# Minibinder design review: nucleoid-associated protein HG453_002105

The target is the nucleoid-associated protein HG453_002105 from a Clostridiales bacterium, possibly a single domain of it.

Target sequence: MGRGFQSGMGGFGGINMNQLMKQAKKMQEEMEKTQEDLASKVFESTAGGGAISVKANGKKQITEIKLEKDVVDPDDVEMLEDLIMTCINDVMSKIDSASNAEFGKYNIPGLGL

The site is largely helical, combining a methionine-rich face with a region near the C-terminus. The binder is an 82-residue, three-helix minibinder.

Starting design: SRERARRLRRKAERLTPQVEDRFAQIERRDGPSEDLAFLQRFGRSLKSYVEGASGENADLAFGAFASNLQLILTIAEMMLAQ

Initially, binder helix 2 lays Phe38, Phe42 and Leu46 along the target helix from Met21 to Met31. Binder helix 3 meets target Met17, Leu20, Tyr106 and Ile108. All structures and outcomes here are computed, with no affinity measured. Every swap is in the binder, and each mutant is built on and compared with the current lead.

## 1. Y49F and T74I

Y49F with T74I may render the binder much more potent than the starting design. In helix 2, Phe49 keeps tyrosine's contact with target Phe103 and adds Met31 and Gln35. In helix 3, Ile74 only grazes target Leu20 and Leu111. Both swaps remove a hydroxyl, which plausibly suits these greasy surroundings, though neither is tested alone. This mutant becomes the current lead.

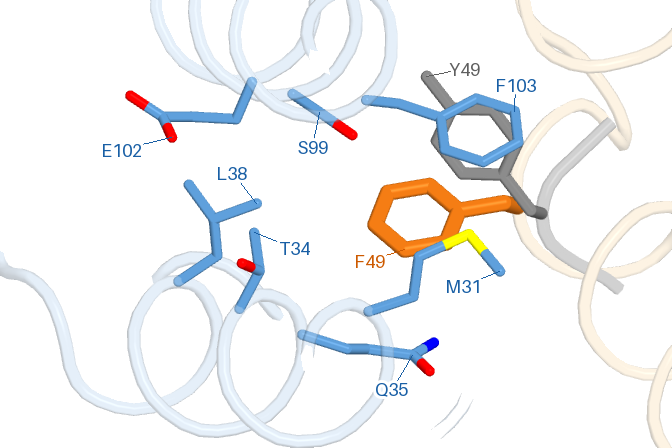
Y49F near target Met31, Gln35 and Phe103, with the old side chain gray, the new one orange and target residues blue. Each close-up shows one of several predicted models, with close polar atoms joined by dashes; a bond that most other predictions lack is treated as absent in the text.

## 2. L39E and A61R

For L39E with A61R, the predicted call is much worse. Glu39 gives up leucine's packing on target Met21 for a hydrogen bond to Gln28. Arg61, replacing a helix 3 alanine against target Asn100, hydrogen-bonds to that residue and forms a salt bridge with Asp96. These polar gains may not repay the lost packing and the cost of desolvating charges.

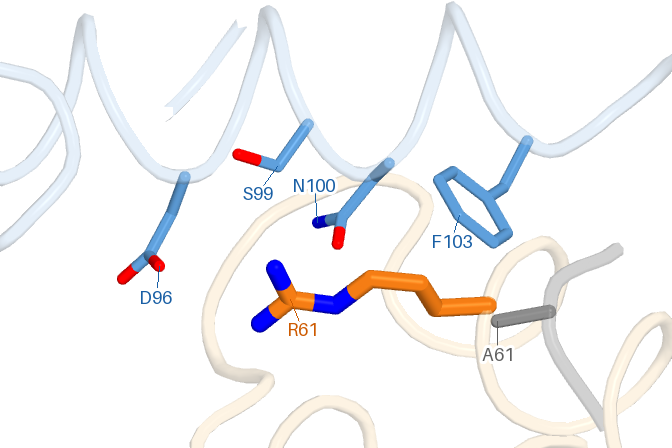
A61R with target Asp96, Ser99, Asn100 and Phe103.

## 3. T16I and V50F

Once T16I and V50F are in place, the binder is predicted to bind more tightly. Phe50 adds target Met31 to valine's contact with Phe103, while position 16, in helix 1, has no lasting target contact either way. Extra packing or a steadier binder fold could be responsible. Both swaps enter the current lead.

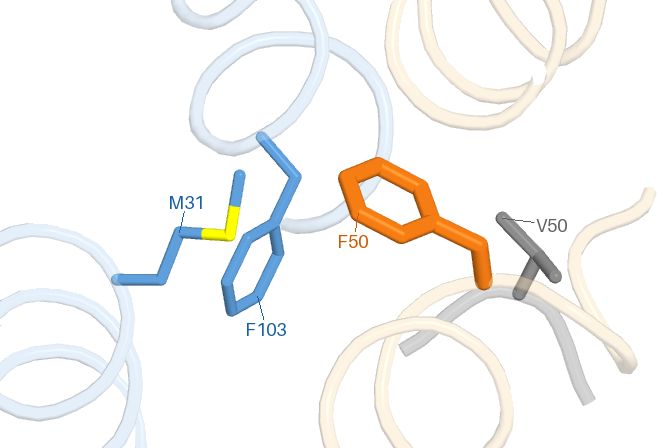
V50F with target Met31 and Phe103.

## 4. D35V and A61Y

D35V with A61Y may render the binder less potent. Val35 rests on target Met21 as aspartate did, but binder Leu39 loses that contact. Tyr61 spreads from target Asn100 onto Ser99 and Phe103. As with arginine, a larger residue 61 touches more without a better result, suggesting limited room.

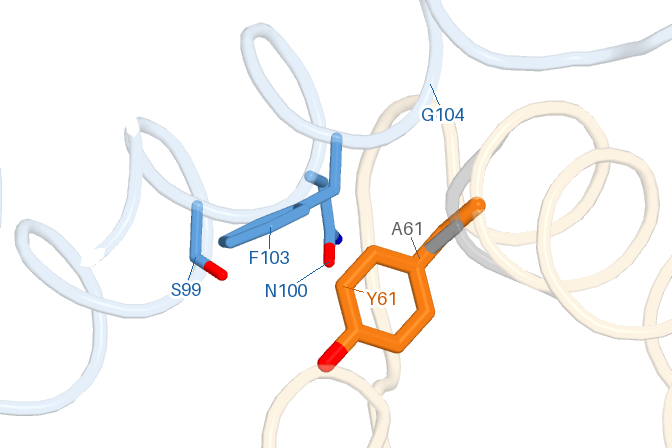
A61Y with target Ser99, Asn100, Phe103 and Gly104.

## 5. E56D and M78A

The predicted call on E56D with M78A is no difference, so the current lead stands. Loop residue 56 stops packing on target Ser97 but retains its backbone hydrogen bond to Asn100. Ala78 still reaches target Met17, so a long side chain seems unnecessary at this end of helix 3.

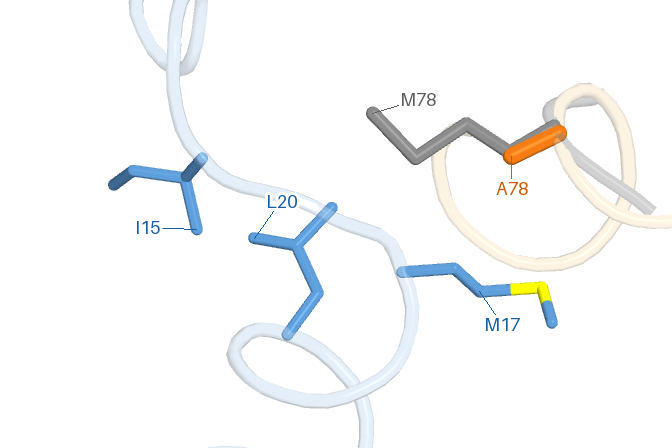
M78A with target Ile15, Met17 and Leu20.

## 6. F49K and L60M

With F49K and L60M, the binder is expected to bind about as before. Lys49 keeps target Phe103 but loses Met31, Glu32 and Gln35. Met60 packs on target Ala101, whereas leucine only skimmed Asn100 and Gly104. Lysine's aliphatic stem may partly substitute for the ring.

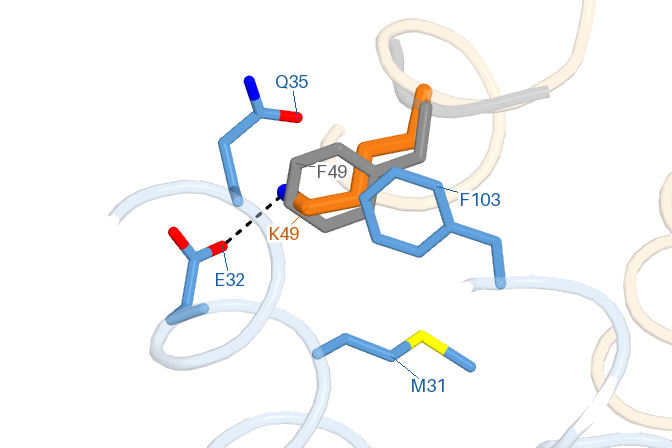
F49K with target Met31, Glu32, Gln35 and Phe103.

## 7. L60G and Q70D

L60G with Q70D may leave the binder about equally potent. Gly60 only brushes target Gly104, but leucine had little contact to lose. Asp70 preserves glutamine's packing on target Leu111 and adds a hydrogen bond to the Gly112 backbone. That bond to the target's tail brings no evident net benefit.

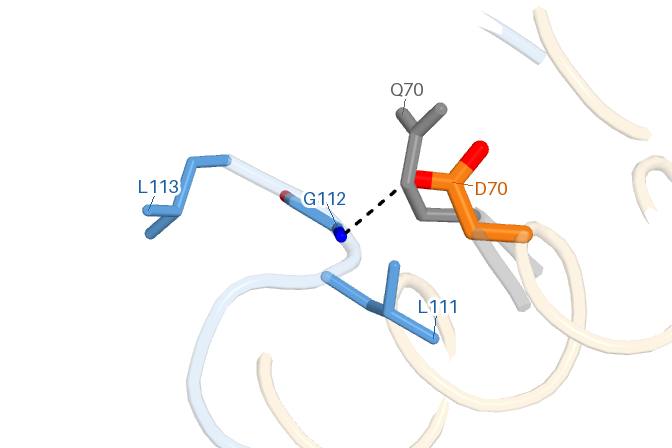
Q70D with target Leu111, Gly112 and Leu113.

## 8. F49H and L71W

F49H with L71W draws a predicted call of worse. His49 retains target Gln35 and Phe103 but drops Met31 and Glu32. In helix 3, Trp71 keeps target Leu20 and Ile108 while trading Ala24 for Gln23. Since lysine was tolerated at 49, an oversized tryptophan in leucine's niche is the likelier cause.

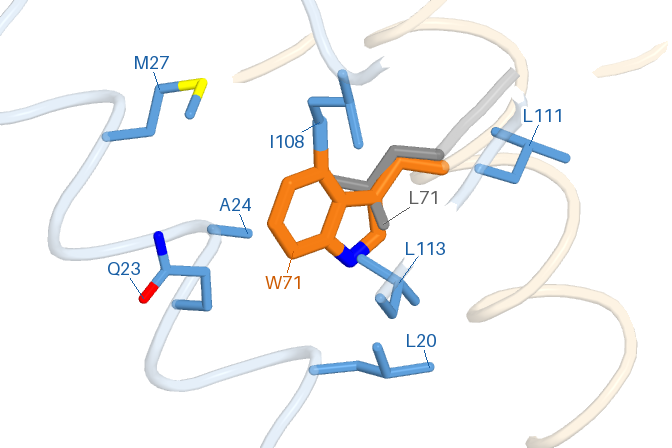
L71W with target Leu20, Gln23, Ala24 and Ile108.

## 9. F49R and L60V

After F49R and L60V, predicted binding is about unchanged. Arg49 holds target Met31 and Phe103, losing Glu32 and Gln35, and Val60 settles against target Gly104. Like lysine, arginine has a long stem that can apparently cover hydrophobic surface.

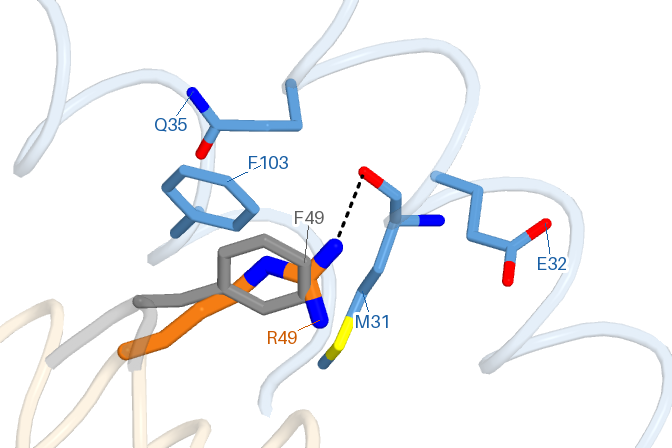
F49R with target Met31, Glu32, Gln35 and Phe103.

## 10. L39Y and F42I

L39Y with F42I may render the binder far less potent. Tyr39 still meets target Met21, but Ile42 no longer reaches Met31. Binder Asp35 and Phe38 also lose target Met21, and Phe38 loses Ala24. A bulkier residue 39 beside a shorter, branched residue 42 may unseat helix 2.

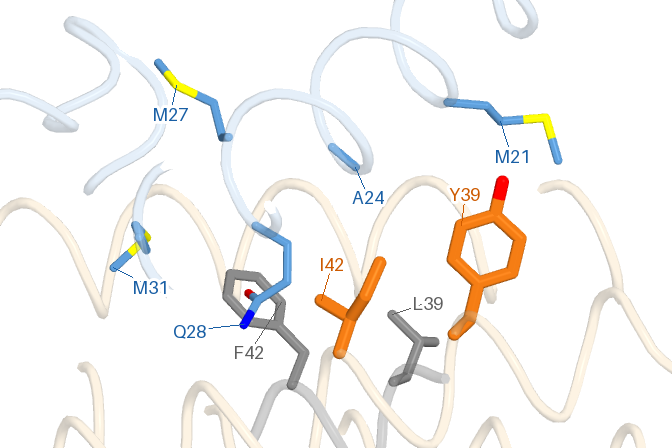
F42I and L39Y with target Met21, Ala24, Gln28 and Met31.

## 11. F50V and F62L

For F50V with F62L, the predicted call is better. The restored Val50 gives up target Met31 and Phe103, and position 62, in helix 3, makes no lasting target contact with either residue. Elsewhere, binder Asp35 gains a salt bridge to target Lys25, Phe42 reaches Met27, and Ser54 hydrogen-bonds to Asp96.

Repacking within the binder may improve its seating, and the ring at 50 appears dispensable. This mutant becomes the current lead.

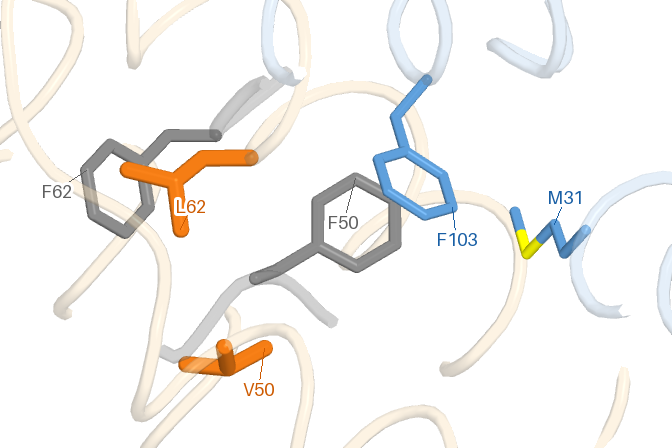
F50V and F62L with target Met31 and Phe103.

## 12. L46A and A61H

With L46A and A61H, the binder is predicted to bind much more loosely. Ala46 loses leucine's contact with target Met31, which binder Phe49 also leaves. His61 hydrogen-bonds to target Asn100 and reaches Phe103. A gap over the methionine, crowding at 61, or both could explain the drop.

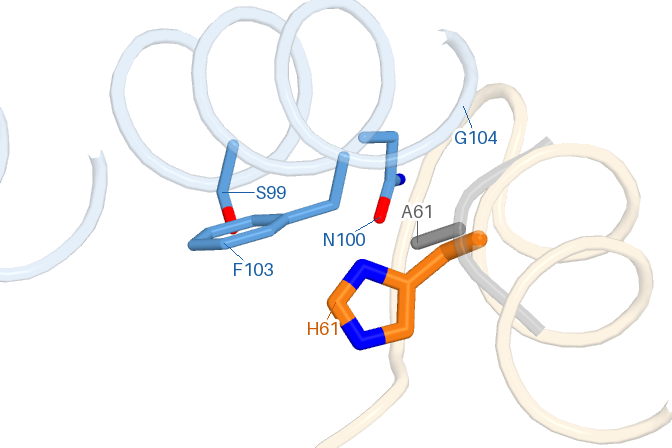
A61H with target Ser99, Asn100, Phe103 and Gly104.

## 13. E56R and A66T

E56R with A66T may leave potency about where it is. Arg56 keeps the backbone hydrogen bond to target Asn100, which needs no particular side-chain charge. Thr66 just grazes target Gly112, where alanine had no stable contact.

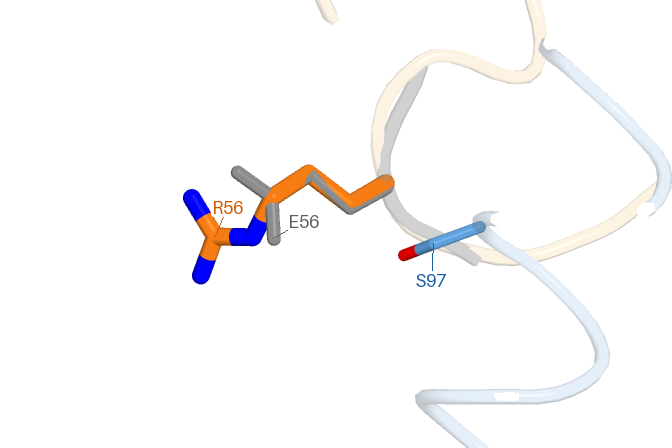
E56R with target Ser97.

## 14. D35N and E56D

The predicted call on D35N with E56D is no difference. Asn35 stays on target Met21 but cannot form the Lys25 salt bridge. Asp56 loses its hydrogen bond to target Asn100 while binder Asn57 gains one, perhaps compensating. The salt bridge looks optional.

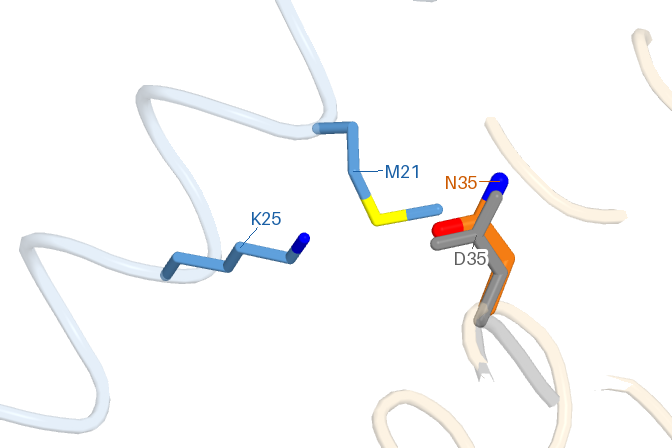
D35N with target Met21 and Lys25.

## 15. F38Y and A64F

Once F38Y and A64F are introduced, predicted binding is much looser. Tyr38 hydrogen-bonds to target Gln28 and the Lys25 backbone but leaves Ala24. Phe64 keeps target Tyr106 and exchanges Asn107 for Met31 and Phe103. Binder Ser67 and Asn68 lose their hydrogen bonds to the backbone of target Ile108 and Tyr106, respectively, suggesting that the added bulk displaces this loop.

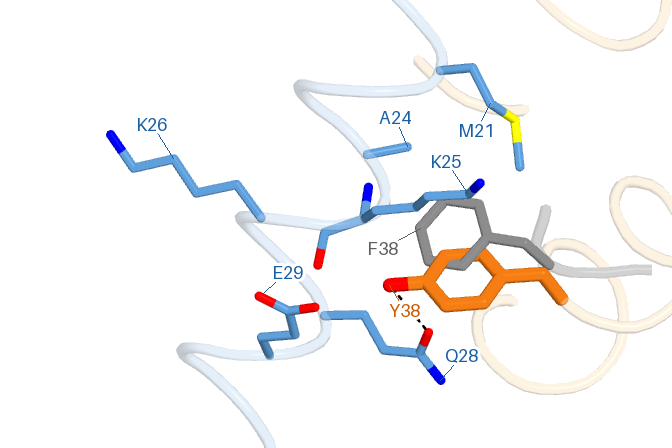
F38Y with target Met21, Ala24, Lys25 and Gln28.

## 16. G55A and A64F

G55A with A64F may render the binder less potent. Ala55 loses glycine's light touch on target Asp96 and Asn100, and binder Ser54 and Glu56 lose their backbone hydrogen bonds to Asn100. Phe64 again leaves target Asn107, reaching Met27, Met31 and Phe103. Both Phe64 mutants fall behind, which points to crowding, though losing the flexible loop glycine may contribute.

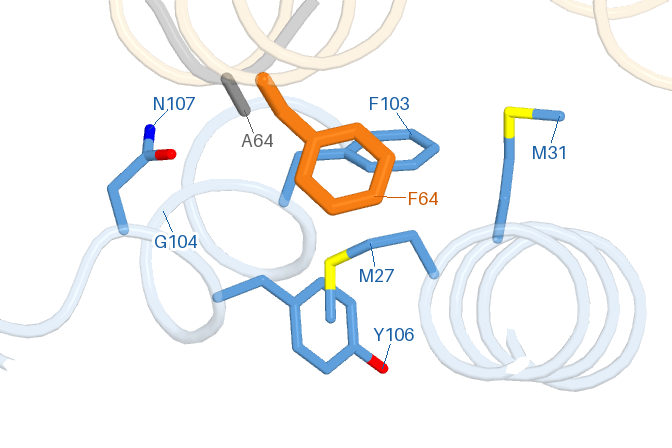
A64F with target Met27, Met31, Phe103, Tyr106 and Asn107.

## 17. F42M and G63V

For F42M with G63V, the predicted call is no difference. Met42 keeps target Ala24 and Gln28 but loses Met27 and Met31. Val63 packs on target Asn107 and Gly112, where glycine only skimmed Asn107, possibly offsetting the loss. Because Met42 also misses Met31, that missing contact alone is unlikely to explain the decline with L39Y and F42I.

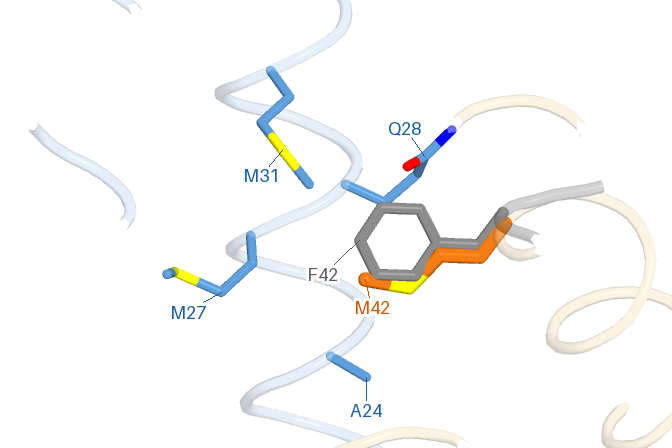
F42M with target Ala24, Met27, Gln28 and Met31.

## 18. L71K and M79R

With L71K and M79R, the binder is expected to bind more loosely. Leucine packed against target Leu20, Gln23, Ala24 and Ile108, whereas Lys71 makes only glancing contacts. Arg79 likewise loosens methionine's hold on target Met17. Charged groups probably suit these hydrophobic patches poorly.

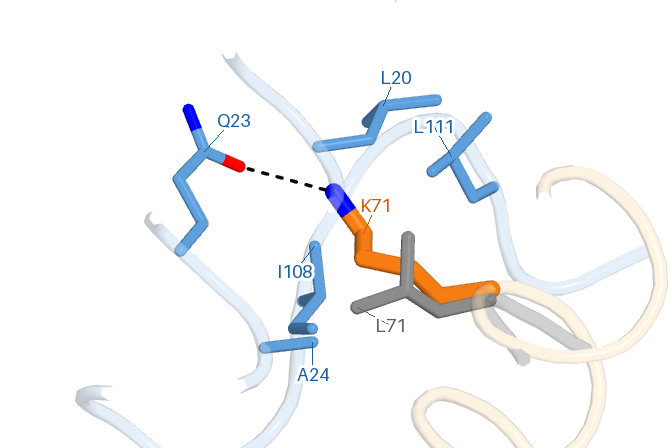
L71K with target Leu20, Gln23, Ala24, Ile108 and Leu111.

## The best design and what the target favors

The best design is mutant 11, carrying T16I, Y49F, F62L and T74I, with position 50 back at valine. It is predicted to bind far better than the start, with a confidently modelled interface.

Final design: SRERARRLRRKAERLIPQVEDRFAQIERRDGPSEDLAFLQRFGRSLKSFVEGASGENADLALGAFASNLQLILIIAEMMLAQ

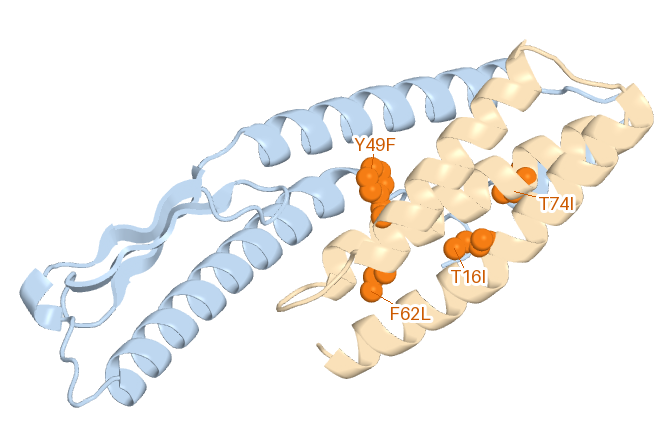
The final complex, with the target pale blue, the binder pale orange and side chains that differ from the start as orange spheres.

Swaps came in pairs, so advice on individual positions is inferred. The predictions favor hydrophobic coverage of the target helix from Met17 to Met31, supplied by binder Phe38, Leu39, Phe42, Leu46, Leu71, Ile75 and Met79. Binder position 49 meets target Phe103: phenylalanine serves well, and lysine or arginine is tolerated. Methionine is also tolerated at 42, at least alongside Val63.

The models favor small residues at binder positions 61 and 64, facing target Asn100 and Tyr106, with Ser67 and Asn68 hydrogen-bonding to the target loop's backbone. Binder positions 56, 60, 66, 70 and 78 appear permissive. Positions 16 and 62 may help without touching the target.

The predictions argue against bulk at binder positions 61, 64 and 71, charge at 39, 71 and 79, shortening Leu46, and trading hydrophobic packing for extra polar bonds.